# A nanobody against a Flavobacterium heavy-metal-associated domain

The nanobody covered a patch of helix, strand and adjoining loops on a heavy-metal-associated domain-containing protein from Flavobacterium. This surface offered an aromatic ring, several charged side chains and exposed backbone groups.

Target sequence: MKNLFLGMLLLVVTLSTQAQDKKNKNAKYTIAVNGNCEQCQRRIQKAAFSVDGVKMANWNIETHKLEVTINEEKTSVGEVKKTVAKVGHDAGEVRATKESYDNLHHCCQYVREEPIK

Starting nanobody: QVQLVETGGGLVQPGGSLRLSCTASGFSISMYYMNWVRQAPGKGLEWLSGINQGTGRTYYADSVKGRFTISRDNAKNTLYLQMNSLQPDDTAVYFCAKGGGVIGTNPGQMGLSIWGQGTQVTVSS

In silico complex, binder last:
Amino acid sequence: MKNLFLGMLLLVVTLSTQAQDKKNKNAKYTIAVNGNCEQCQRRIQKAAFSVDGVKMANWNIETHKLEVTINEEKTSVGEVKKTVAKVGHDAGEVRATKESYDNLHHCCQYVREEPIK
Amino acid sequence: QVQLVETGGGLVQPGGSLRLSCTASGFSISMYYMNWVRQAPGKGLEWLSGINQGTGRTYYADSVKGRFTISRDNAKNTLYLQMNSLQPDDTAVYFCAKGGGVIGTNPGQMGLSIWGQGTQVTVSS
């Protein structure tokens, strides 16, 4: 009488080091944002701050770069881009809607490039 | 009509102190996460401090921690920022801003929807 059961493959796949995704509470990003004036600067920066988790927003009129500091536990750079685009300003790959762009004051209507598909 | 009005700015020497006030109308500050934000000349917006509407817990950006103190008087519907040990790079327009009523732990991460017109603080010798 044999009770020879081959032991399970108890090769424990406990070695899955689940890299714990530590969100950066002070993540810094630079986003290309179209615009041309101080009214654009105010609009872009306040739009960024309307997003939960934004700690700093600085859009440079000369370089057209928006620098943001964000808490990635609350938001992402993608959410900032979407929100800036909703107020009329193309942000990275996110285009402002025709409506939001057309609602800009005439002298704030920057030149737009063709969409990237 | 919803409005925030900042007062108390001015010219101060390095090392000096100022207390800013922000009076709200059209809503109760006790219902919302209230914040201070500044804009240095030629720079963007920087969140400084917030106070939780429920717990009264206060939060500060690292750049001002230990020097600035946020407080409120709900009966006067007024938010305060006590600023000590002021330096030239504290020169800015200071805004108060209404956040949401969301249960968050870090006020700099609350969307800001209503802003005051700002008060100028100039730190110069």

All structures and effects on binding were computed, and none was tested by experiment. Residues are numbered sequentially along each chain, without an antibody numbering scheme.

Much of the starting interface came from the binder's framework. Its L45, W47 and W115 gathered around target F49, while the backbones of its G44, L45 and W47 hydrogen-bonded to target N58, A57 and K55, respectively. The binder's CDR3 loop added contacts through Q109, G111 and L112.

## CDR3 beside target F49 and K55

The first mutation, L to Q at position 112, was predicted to reduce affinity sharply. Binder L112 had shared a backbone hydrogen bond with target F49, whereas the variant could not be placed reliably on the target. Glutamine has the same backbone groups, so its polar side chain may have unsettled the loop indirectly.

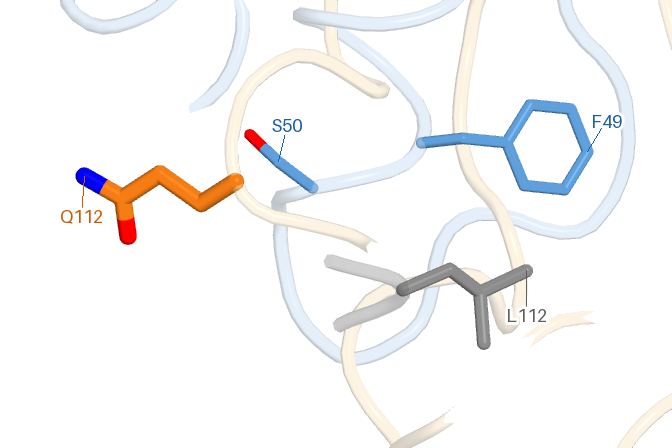
L to Q at position 112, overlaid on the earlier pose, with the old side chain gray, the new one orange and target F49 and S50 blue. The close-ups each come from a single predicted structure, whose polar contacts are dashed; the text follows the consensus of the predictions, so the two can differ.

The variant with Q to L at position 109 was expected to bind much more weakly than the starting nanobody, still the best design so far. Binder Q109 had rested against target K55, but leucine gave no dependable binding geometry. Losing the amide, which can donate and accept hydrogen bonds, was a plausible cause.

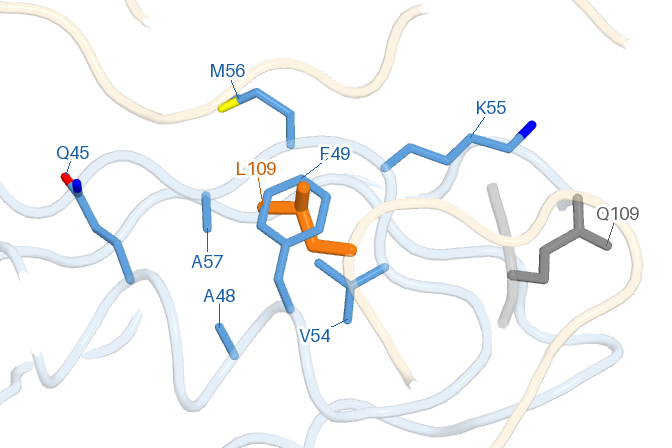
Q to L at position 109, overlaid on the earlier pose near target F49, V54 and K55.

## CDR1

With M to K at position 31, modeled binding was far looser than in the best design so far. Binder M31 had made no consistent contact with the target, yet the lysine variant lacked a well-defined complex. The contacts did not explain this result.

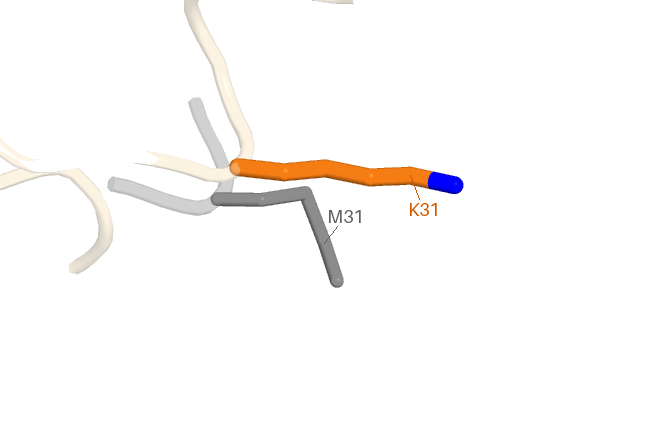
M to K at position 31, with no target residue near enough to be drawn.

## CDR3 along target residues 49 to 55

Mutating G to I at position 111 caused a large drop in predicted affinity. The backbone of binder G111 had hydrogen-bonded to target D52, and with isoleucine no reliable arrangement emerged. Glycine fits tight spaces and adopts backbone angles that a branched residue resists, and either property could have mattered.

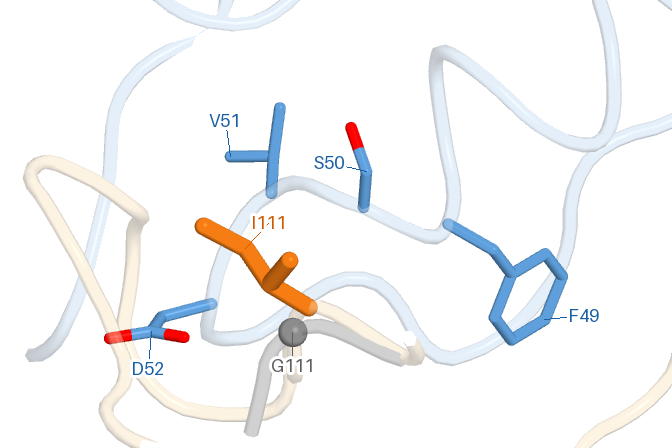
G to I at position 111, superimposed on the earlier pose beside target F49 through D52.

G to M at position 111 was expected to weaken binding greatly. The model no longer settled on a complex that could support the bond to target D52. Methionine is unbranched and flexible, so branching alone seemed not to be the problem.

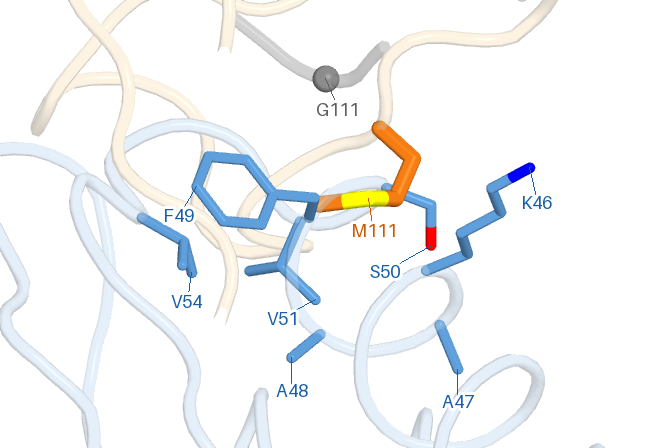
G to M at position 111, superimposed on the earlier pose near target K46, F49 and S50.

The variant with G to W at position 111 was computed to be a far looser binder. The bulky indole replaced a lone hydrogen next to the bond with target D52, and the binder's placement became uncertain, perhaps through crowding.

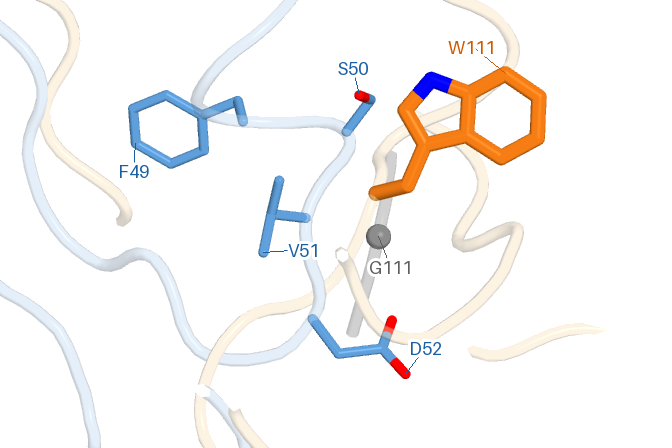
G to W at position 111, set on the earlier pose beside target F49 through D52.

Q to I at position 109 was a strongly affinity-reducing mutation in the predictions. The contact of glutamine with target K55 gave way to an ill-defined complex. Like leucine, isoleucine is pure hydrocarbon, which suggested that this site needed polar groups.

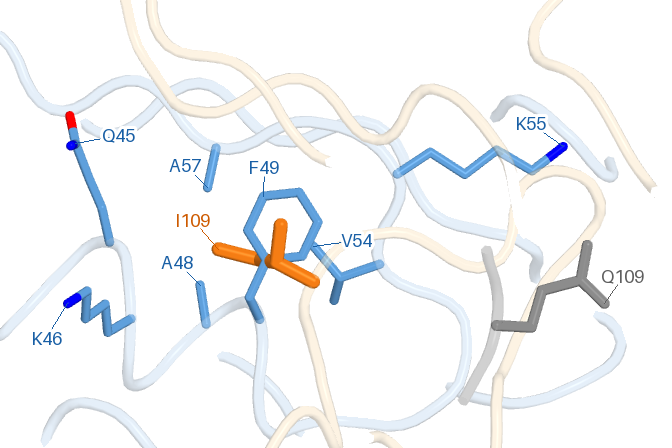
Q to I at position 109, set on the earlier pose near target F49, V54 and K55.

The variant with Q to D at position 109 was expected to bind more weakly than the best design so far, though the loss was smaller than with leucine or isoleucine. It too had no dependable geometry to replace the contact with target K55. Aspartate might attract that lysine, but it is shorter than glutamine and lacks the amide's hydrogen-bond donor.

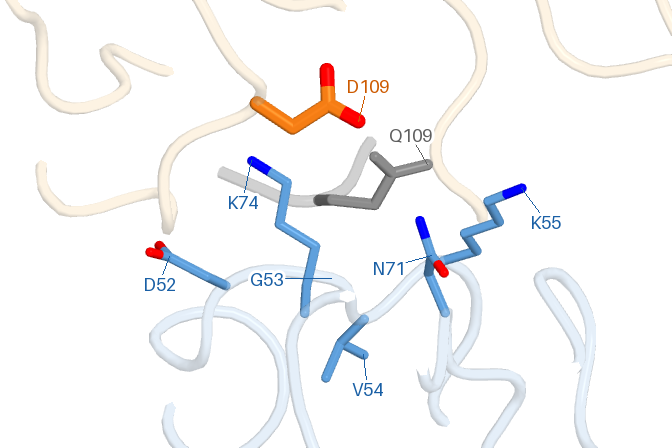
Q to D at position 109, overlaid on the earlier pose near target G53, K55 and K74.

With G to N at position 111, predicted binding was much looser. Asparagine often substitutes for glycine in unusual turns, yet here the bond to target D52 gave way to an uncertain placement. Even a modest side chain was apparently too much.

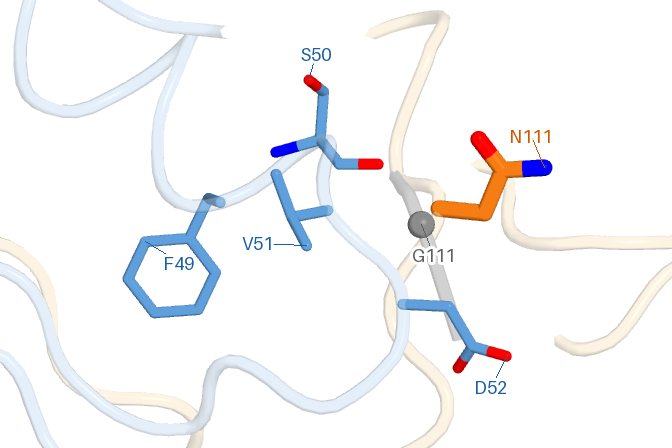
G to N at position 111, with target F49, S50, V51 and D52.

G to R at position 111 lowered the computed affinity steeply. Arginine could in principle have paired with target D52, the partner of the glycine backbone, but no convincing complex formed in the model.

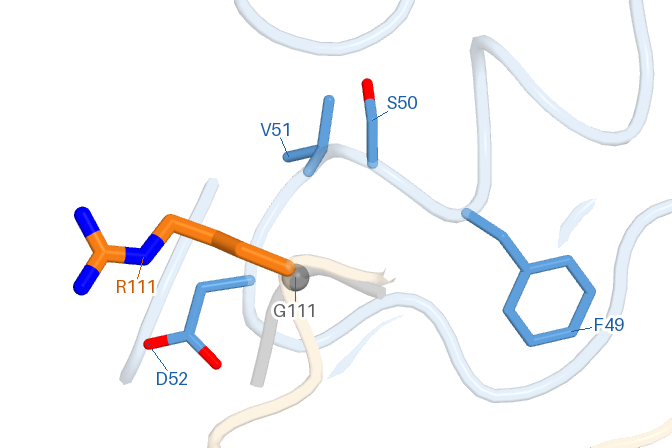
G to R at position 111, beside target F49 through D52.

G to E at position 111 was expected to give far weaker binding. The geometry that had allowed the bond to target D52 was no longer reliably found. Repulsion from that aspartate was possible, but neutral and positive residues had also fared badly, pointing to the loss of glycine itself.

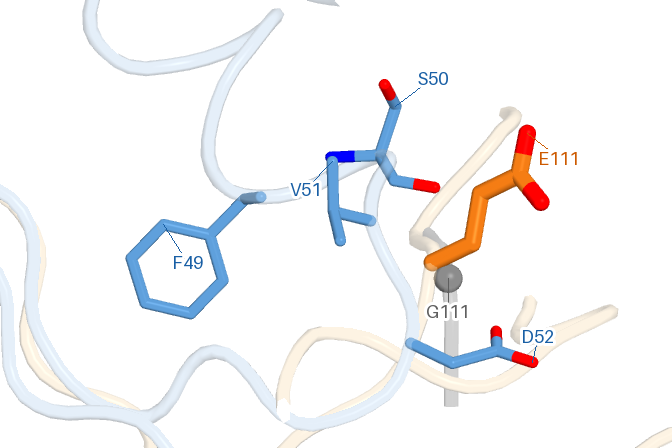
G to E at position 111, overlaid on the earlier pose beside target F49 through D52.

The variant with L to V at position 112 was predicted to bind far more tightly and became the best design so far. Valine kept the backbone hydrogen bond that leucine had made with target F49, so this contact did not explain the gain. A compact, beta-branched side chain may have steadied the loop better than the longer leucine or glutamine. V112 was carried forward.

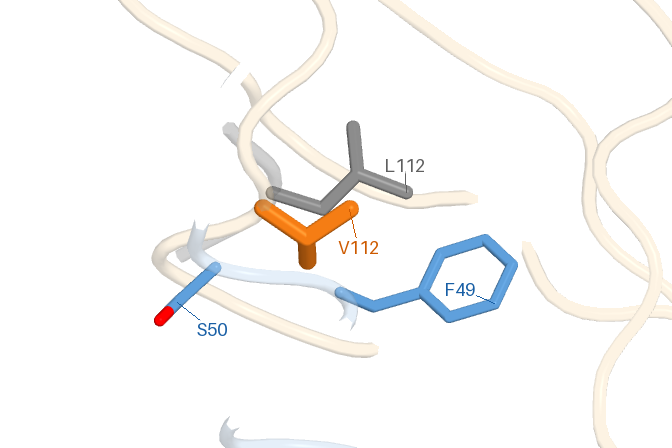
L to V at position 112, beside target F49 and S50.

Added to the V112 design, G to D at position 111 greatly reduced predicted affinity. In that design, binder G111 had only grazed target F49, S50, V51 and D52, and aspartate left the complex unresolved. Glycine thus seemed important even when its contacts were light, possibly for the shape of the loop.

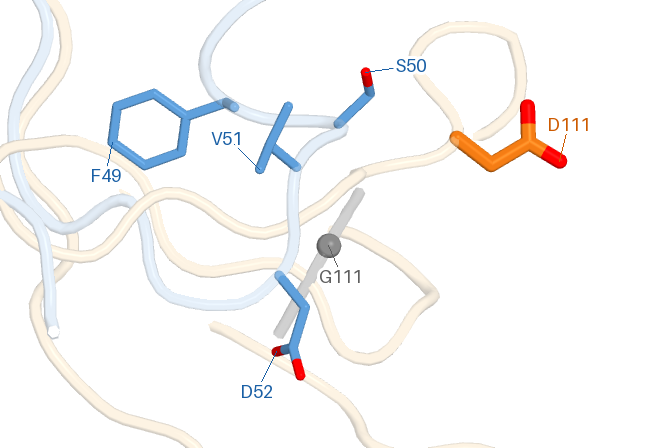
G to D at position 111, superimposed on the earlier pose beside target F49 through D52.

## CDR3 and the target's charged residues

The variant with G to E at position 108 was expected to bind more strongly than the best design so far, and replaced it. Binder G108 had merely brushed target K74, whereas glutamate lay against target K55 and formed a salt bridge with it. Pairing a carboxylate with this lysine probably accounted for the gain. E108 was carried forward alongside V112.

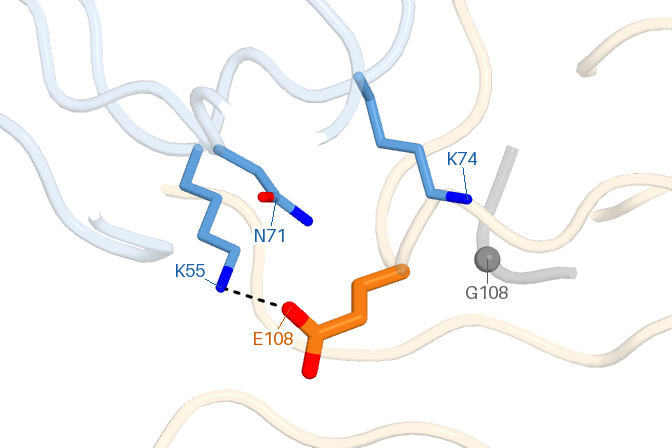
G to E at position 108, with target K55, N71 and K74.

In this new background, G to R at position 111 gave far looser modeled binding. The glycine backbone had regained its bond to target D52, but the arginine variant again had no trustworthy placement. The neighboring mutations had apparently made the position no more tolerant.

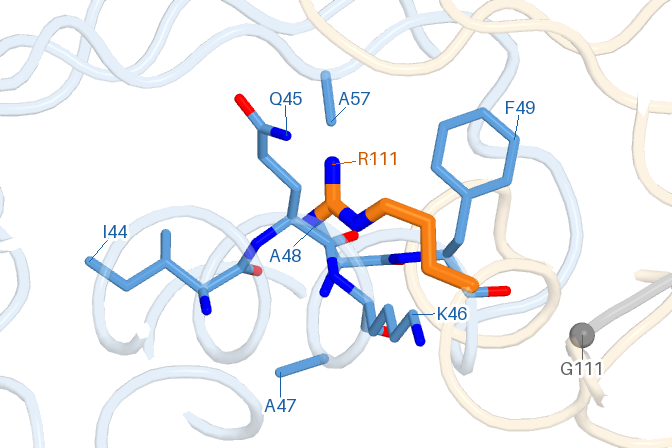
G to R at position 111, set on the earlier pose near target Q45, K46 and F49.

E to D at position 108 was roughly neutral for predicted affinity, so glutamate stayed. Aspartate preserved the packing and salt bridge with target K55, lay against and hydrogen-bonded to target N71, and added a salt bridge and a backbone hydrogen bond with target K74. Binder Q109 also gained a backbone hydrogen bond to that lysine. The richer network brought no clear advantage, perhaps because stripping water from polar groups offset the new bonds.

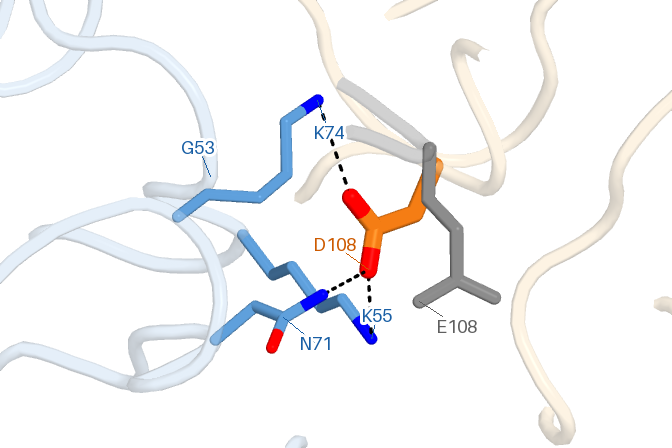
E to D at position 108, with target G53, K55, N71 and K74.

## The interface as a whole

The best design overall combined L to V at position 112 with G to E at position 108. It was predicted to bind far better than the starting nanobody, and its interface was modeled with confidence.

Final nanobody: QVQLVETGGGLVQPGGSLRLSCTASGFSISMYYMNWVRQAPGKGLEWLSGINQGTGRTYYADSVKGRFTISRDNAKNTLYLQMNSLQPDDTAVYFCAKGGGVIGTNPEQMGVSIWGQGTQVTVSS

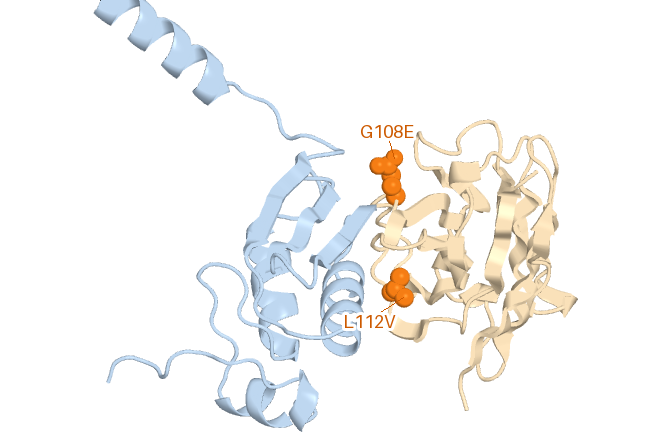
The final complex, with the target pale blue, the binder pale orange and the mutated side chains E108 and V112 as orange spheres.

The predictions favored a binder that surrounded target F49 with hydrophobic framework residues, here V37, L45, W47 and W115, while the backbones of G44, L45 and W47 bonded to the target's strand. These positions were never varied, so their importance was inferred from contacts alone.

In CDR3, the predictions favored an acidic residue at 108, either glutamate or aspartate, facing target K55. They favored glutamine at 109, whose amide in the final model hydrogen-bonded to the backbone of target F49, G53 and V54. Glycine was preferred at 111 and valine at 112, with their backbones bonded to target D52 and F49, respectively. The choices to avoid were any of the tested side chains at 111, leucine, isoleucine or aspartate at 109, glutamine at 112 and, for reasons the contacts left open, lysine at 31.